Interviewer: The target is a ferritin Dps family protein from unclassified Candidatus Dependentiae: MNLLEGIIMIKNKTLEIVDIDVKLLIDKLTTAFADEWMAAYQYWLGAKLARGPLRSEIAAELMVHYEEEISHATLLADRILQLGGDLRMFPHDWKRFGSCDYDAITNVQMLSVLQENLKGEQCAIAFYNDLLKMVQGKDFATQAIIMKILSDEIEHEQDIIQFLEDISA

The starting minibinder is: MDERLAEAAELQMDIFGDAMEELAEEYPDMSSEEFYRKMKELFIESLEELERRLREDEDFSEDEVDDIMERLLER

Modelled complex:
């Protein structure tokens, strides 16, 4: 079955209230989905591998961020499917579809781990802010999802900045 | 050592990705929620397969694999 033909044939109220090119919207949400999984993996690796000051406290928080990124990926996946998108994208594809550069943790020192996490959060904040501007007033259901995710990413950035200040006397 | 951890992490992602592709082929009609639940399970399960592959890899010593797995599994 051709997904694009399926979208055209199966019009419903969910699609009727979206005042944006649905294919473009699905592409942006798919990019976000890939980024969220890559961010989740980076947080998980950091939590497991990082060494240095405040390890126990910081690792616990990185695990919380990991779980929140998985929650974000789920919100995005559900929305993609509601819009008629295809979610059968595999982990091997995430780097190709993502817009943020999530490098594997290769330096386990806490400073390096947190710097990689910060880079990812700042990219995510920029991406979600732009996506929010694209959908505001045009797709309220997506707007609500993106507002929640953006708020969470801002909190993540604040947490990481605080940890960086705490370990950098 | 950090180079070895990076190599192991890349291998884990390959194992995870292969498992997800296999899941999708075996269950083409699986719901999105079931797919994500399985994705999380397979992510954890990939660590068991990672250990097996690292111990079979001539480039990794037993001490290196022990250290890697201790860190990843908190043993």
């Amino acid at each position: 079955m051709n997904l694009l033909e399926g979208i055209i044939m199966i019009k419903n109220k969910t699609l009727e209230i979206v005042d944006i090119d649905v294919k473009l919207l699905i592409d942006k949400l798919t990019t976000a989905f890939a980024d969220e999984w890559m961010a989740a993996y980076q947080y998980w690796l950091g939590a497991k591998l990082a060494r240095g000051p405040l390890r126990s406290e910081i690792a616990a928080e990185l695990m919380v961020h990991y779980e929140e990124e998985i929650s974000h990926a789920t919100l995005l996946a559900d929305r993609i499917l509601q819009l008629g998108g295809d979610l059968r994208m595999f982990p091997h594809d995430w780097k190709r579809f993502g817009s943020c550069d999530y490098d594997a943790i290769t330096n386990v020192q806490m400073l390096s781990v947190l710097q990689e996490n910060l880079k990812g959060e700042q990219c995510a904040i920029a991406f979600y802010n732009d996506l929010l501007k694209m959908v505001q007033g045009k797709d309220f259901a997506t707007q609500a999802i993106i507002m929640k995710i953006l708020s969470d990413e801002i909190e993540h950035e604040q947490d990481i900045i605080q940890f960086l200040e705490d370990i950098s006397a | 050592m950090d180079e070895r951890l990076a190599e192991a992490a890349e291998l884990q992602m390959d194992i995870f990705g292969d498992a997800m592709e296999e899941l999708a082929e075996e269950y083409p009609d699986m719901s999105s929620e079931e797919f994500y639940r399985k994705m999380k399970e397979l992510f954890i399960e990939s660590l068991e397969e990672l250990e097996r592959r690292l111990r079979e890899d001539e480039d990794f010593s037993e001490d290196e694999v022990d250290d890697i797995m201790e860190r990843l599994l908190e043993r």

Designer: All the structures and binding outcomes here are computed, not measured.

Interviewer: Tell me whether A9->S + K40->L affects binding.

Designer: It doesn't appear to in the prediction, so the parent, our best design so far, stays. Serine keeps alanine's backbone hydrogen bond to target Y41 and its contact with L45, while binder position 40 trades target I70 for W37.

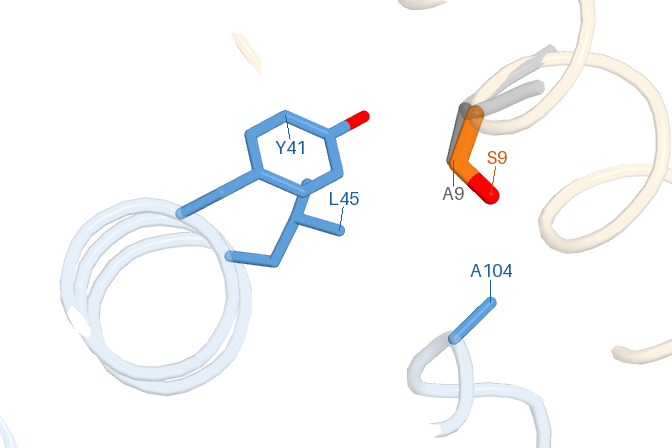
A9->S near target Y41 and L45, with the old side chain gray, the new one orange and target residues blue. Dashes in these pictures mark polar contacts in a single prediction; the discussion ignores those that don't recur across predictions.

Interviewer: How does Y36->W + K40->Y look?

Designer: Unremarkable: predicted binding is about the same, and the parent stays. Tryptophan still lies against target F33, A77 and L87 but exchanges W37 for T74. The new tyrosine only grazes target W37 and Y66.

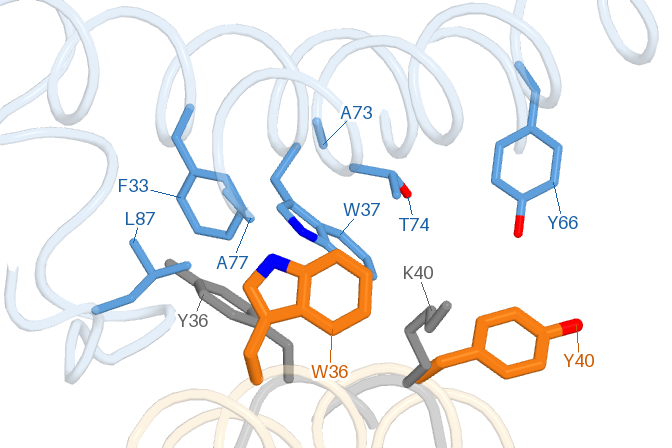
Y36->W + K40->Y near target F33, W37, Y66 and T74, with the old binder laid onto the new pose.

Interviewer: Predict which way D2->P + P28->T shifts affinity.

Designer: Downward; it likely drops, so neither change is kept. In the parent, these loop residues touch target T106 and make a backbone hydrogen bond to R88, respectively. The variant cannot be placed reliably, leaving the cause unclear.

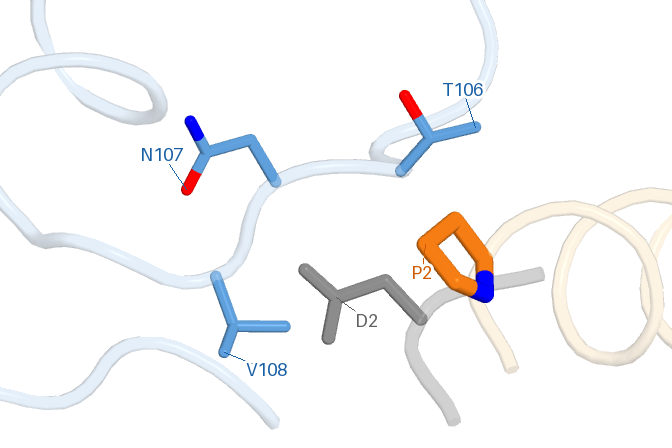
D2->P near target T106, N107 and V108.

Interviewer: After P28->V + R71->I, how well does it bind?

Designer: Probably less well, so the parent stays. Binder R71 lies against target L49 and R51. Isoleucine would remove a positive charge close to R51, but with the variant's position uncertain, neither change can be judged separately.

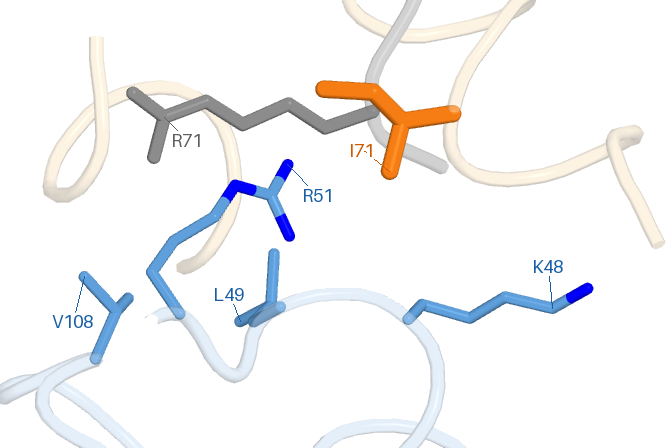
R71->I near target K48, L49 and R51.

Interviewer: State how Q12->H + M39->Q alters the interaction.

Designer: It is predicted to be greatly enhanced, and this becomes the parent. Histidine preserves the hydrogen bond to target Y41 and the contact with W44. Glutamine at 39 keeps target W37 but loses W94. Elsewhere, binder D2 gains a salt bridge to target R51, and binder D2 and L5 reach target V108. Those gains may contribute, but neither change can take sole credit.

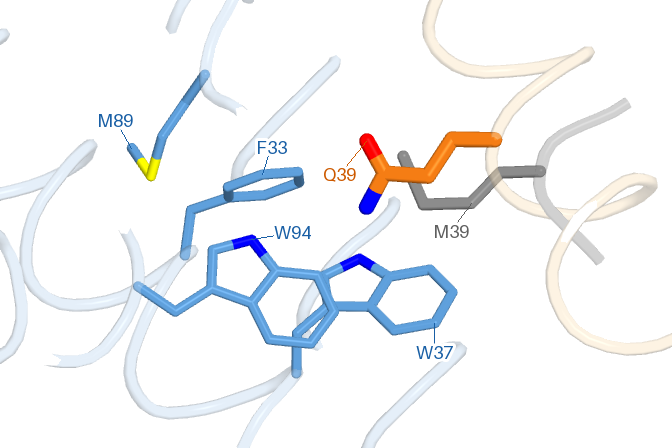
M39->Q near target W37 and W94.

Interviewer: Does H12->M + L72->M affect binding?

Designer: It seems to: predicted binding weakens, and both are dropped. Methionine at 12 touches target Y41 without the hydrogen bond that glutamine and histidine make, and loses W44. Binder position 72 keeps target W44 and L49, so position 12 is the likelier cause.

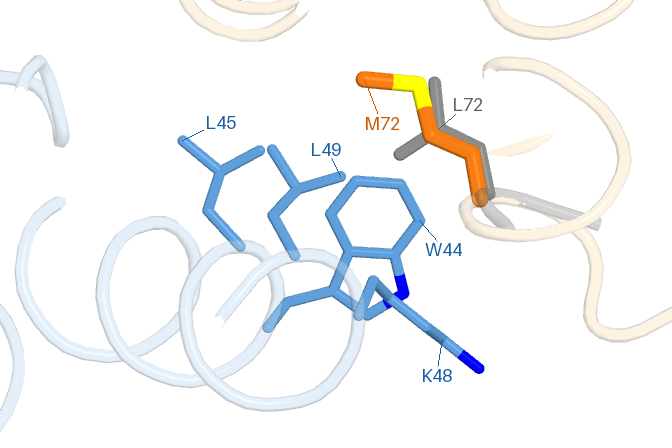
L72->M near target W44 and L49.

Interviewer: How does Y36->M look?

Designer: Poor; modelled binding deteriorates, so tyrosine stays. From helix 2, it nestles among target F33, W37, T74, A77 and L87, hydrogen bonding to W37 and T74. Methionine reaches only F33, W37 and A73, without those bonds. Since tryptophan is tolerated in an earlier pair, this pocket seems to prefer a large aromatic.

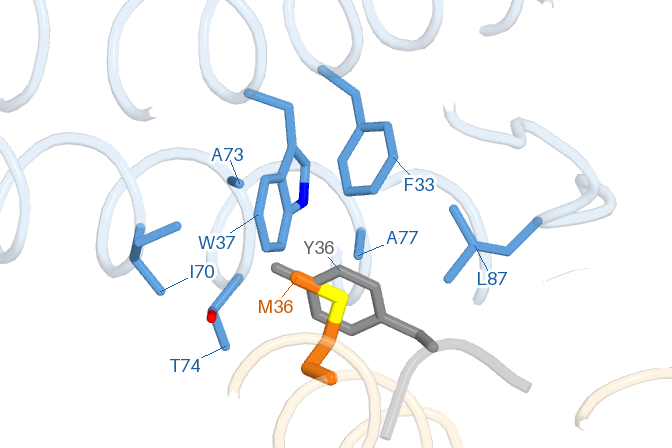
Y36->M among target F33, W37, T74, A77 and L87.

Interviewer: Which way does E33->L + K40->E move affinity?

Designer: It is expected to fall, so the parent stays. Leucine makes fuller contact with target L81, but glutamate loses lysine's contact with target W37. Variants with uncharged residues at 40 fare about as well as their parent, so the negative charge may be responsible.

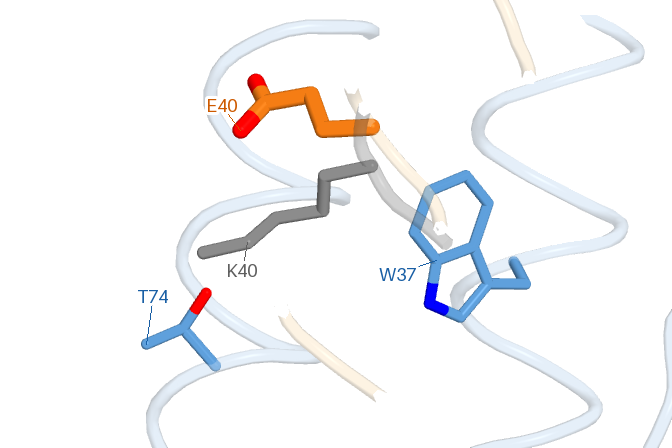
K40->E near target W37 and T74.

Interviewer: How well does it bind after D18->S + E21->L?

Designer: Probably far less well, and neither is kept. Serine gives up only a faint contact with target H92. Leucine still meets target F90 but cannot make glutamate's hydrogen bond to H92, plausibly the greater loss.

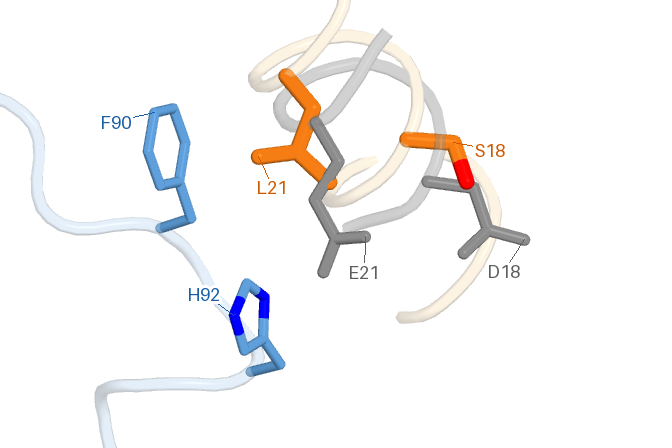
D18->S + E21->L near target F90 and H92.

Interviewer: State what S32->T + F43->Y does to the interaction.

Designer: It is sharply diminished in the prediction, so the parent stays. Binder S32 hydrogen bonds to target D86 and the L87 backbone, while binder F43 sits among target W37, Y41, W44 and Y66. An added methyl or hydroxyl could crowd either site, but there is no dependable structure to confirm that.

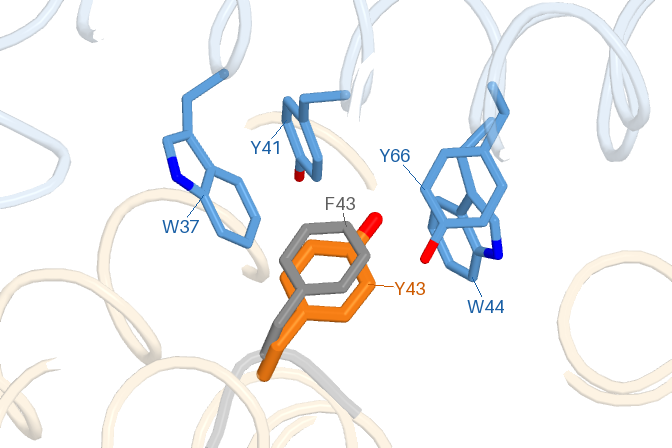
F43->Y among target W37, Y41, W44 and Y66.

Interviewer: Tell me whether E21->A affects binding.

Designer: It seems to: predicted binding weakens greatly, so glutamate stays. Alanine loses the hydrogen bond to target H92 and scarcely reaches F90. This lone change suggests that the current parent depends on those contacts.

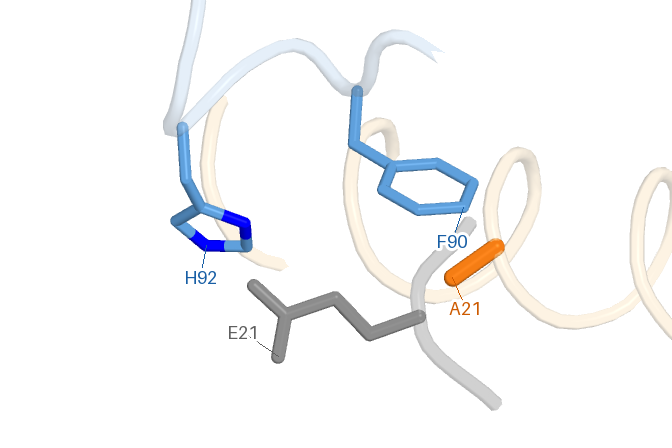
E21->A near target F90 and H92.

Interviewer: How does F16->W + E64->L look?

Designer: Promising: computed binding improves, and both enter the parent. On helix 1, phenylalanine touches target P91 and W94, and the larger tryptophan adds W37 and Y41. Binder position 64 has no lasting target contact either way, so better aromatic packing is the likelier explanation, though the changes are not separated.

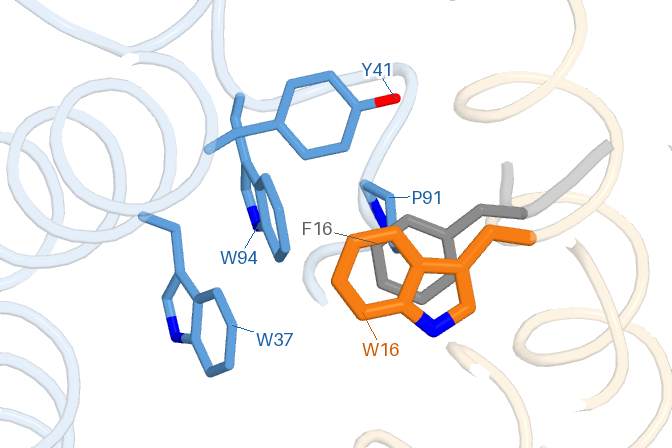
F16->W among target W37, Y41, P91 and W94.

Interviewer: Predict how M20->R + L72->H shifts affinity.

Designer: Downward, likely by a lot, so both are discarded. Binder M20 rests on target F90 and P91, and binder L72 on target W44, K48 and L49. Polar replacements may suit these largely hydrophobic patches badly, although the variant's placement is too uncertain to tell.

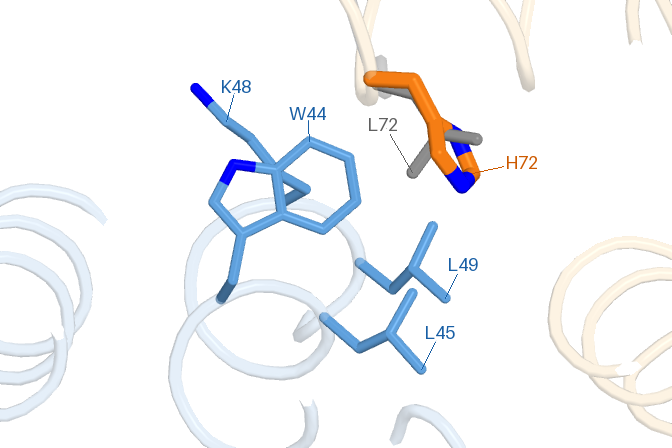
L72->H near target W44, K48 and L49.

Interviewer: After G17->S + F35->T, how well does it bind?

Designer: Probably less well, so the parent stays. Serine fits more closely against target P91 and H92 than glycine does, but threonine loses phenylalanine's contact with target F90. Losing that aromatic pairing may outweigh the gain.

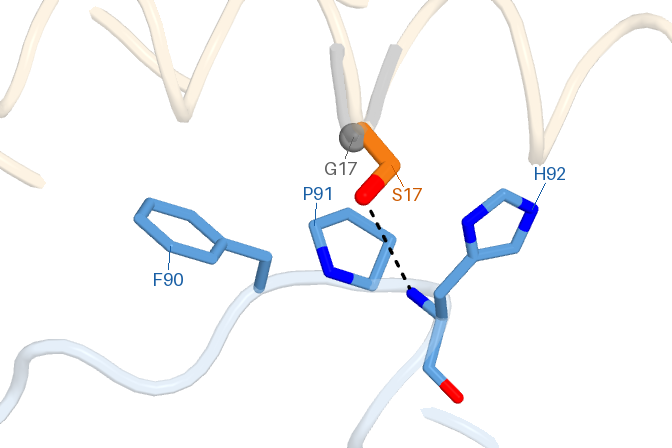
G17->S near target F90, P91 and H92.

Interviewer: State how F43->L alters the interaction.

Designer: It is predicted to be much enhanced, giving a new parent. Leucine keeps target W44 and exchanges Y41 for Y66. The binder's N-terminal end also gains contacts with target I105 and T106, including a hydrogen bond between the backbones of binder D2 and target T106. Perhaps the smaller side chain lets the whole binder settle better.

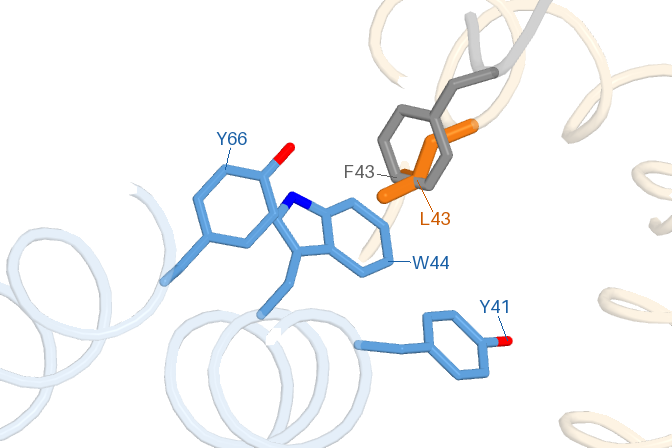
F43->L near target Y41, W44 and Y66.

Interviewer: Does E21->L + R71->K affect binding?

Designer: It doesn't appear to in the prediction, and the parent stays. Lysine, like arginine, touches target L49 and keeps a positive charge near R51. Leucine retains target F90. In this parent, E21 already lacks its hydrogen bond to target H92, which may explain why replacing it is now tolerated.

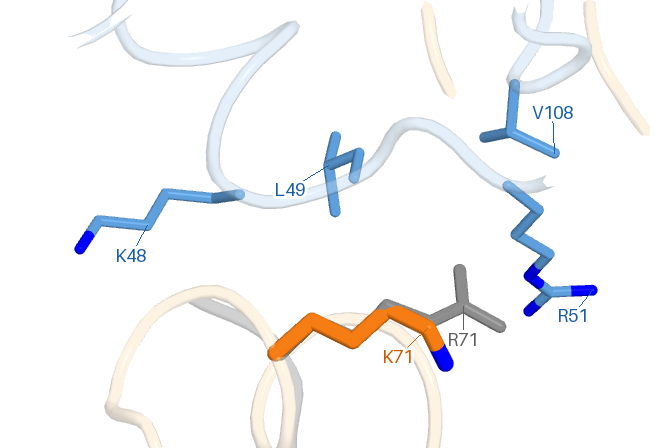
R71->K near target L49 and R51.

Interviewer: How does M20->L + L72->F look?

Designer: Very poor; predicted binding deteriorates sharply, and neither is kept. Leucine retains target F90 and P91, while phenylalanine adds target L45 to W44 and L49. However, the binder's N-terminus loses contacts with target T106 and N107. The new shapes may shift the binder, but the contacts don't show which change is responsible.

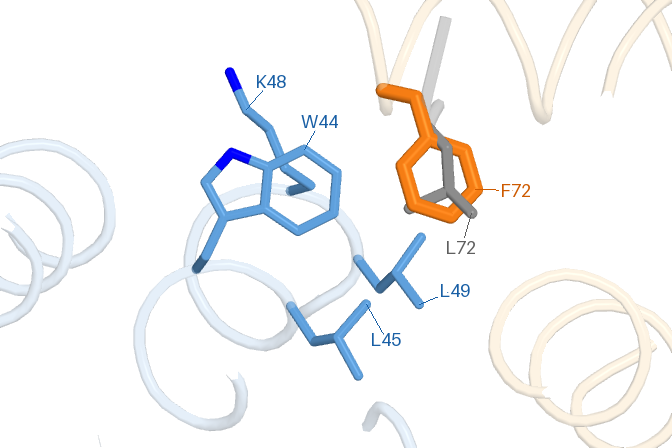
L72->F near target W44, L45 and L49.

Interviewer: Which design comes out best?

Designer: The one carrying Q12->H + F16->W + M39->Q + F43->L + E64->L, which has a confidently modelled interface and is predicted to bind far better than the start: MDERLAEAAELHMDIWGDAMEELAEEYPDMSSEEFYRKQKELLIESLEELERRLREDEDFSEDLVDDIMERLLER

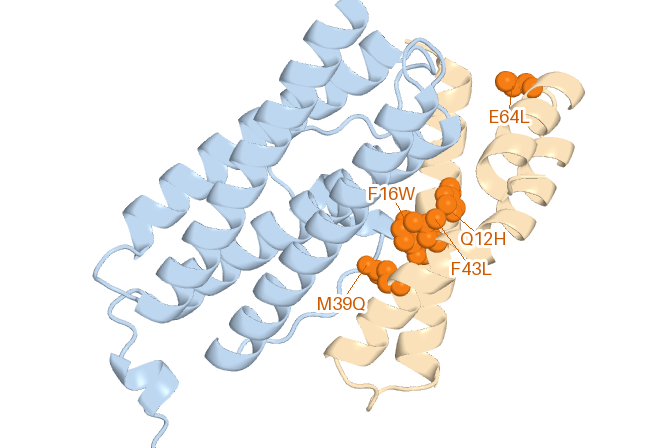
The final complex, with the target pale blue, the binder pale orange and side chains that differ from the start as orange spheres.

Interviewer: What does this target want from a binder?

Designer: The predictions favor well-fitted hydrophobic side chains across its aromatic surface. Single changes support tyrosine over methionine at binder position 36, beside target F33 and W37, and leucine over phenylalanine at 43, against target W44 and Y66. They also support glutamate at 21 when it can hydrogen bond to target H92.

Paired changes give less certain support to tryptophan at binder position 16, spanning target W37, Y41, P91 and W94, and to histidine at 12, hydrogen bonded to target Y41, together with glutamine at 39. They also favor keeping binder M20 and F35 against target F90, and binder L72 against target W44 and L49.

The predictions argue against polar replacements at those three positions and, tentatively, against negative charge at 40 or replacing the loop proline at 28. Extra bulk needs care too: variants with tyrosine at 43 or phenylalanine at 72 are predicted to bind far more weakly.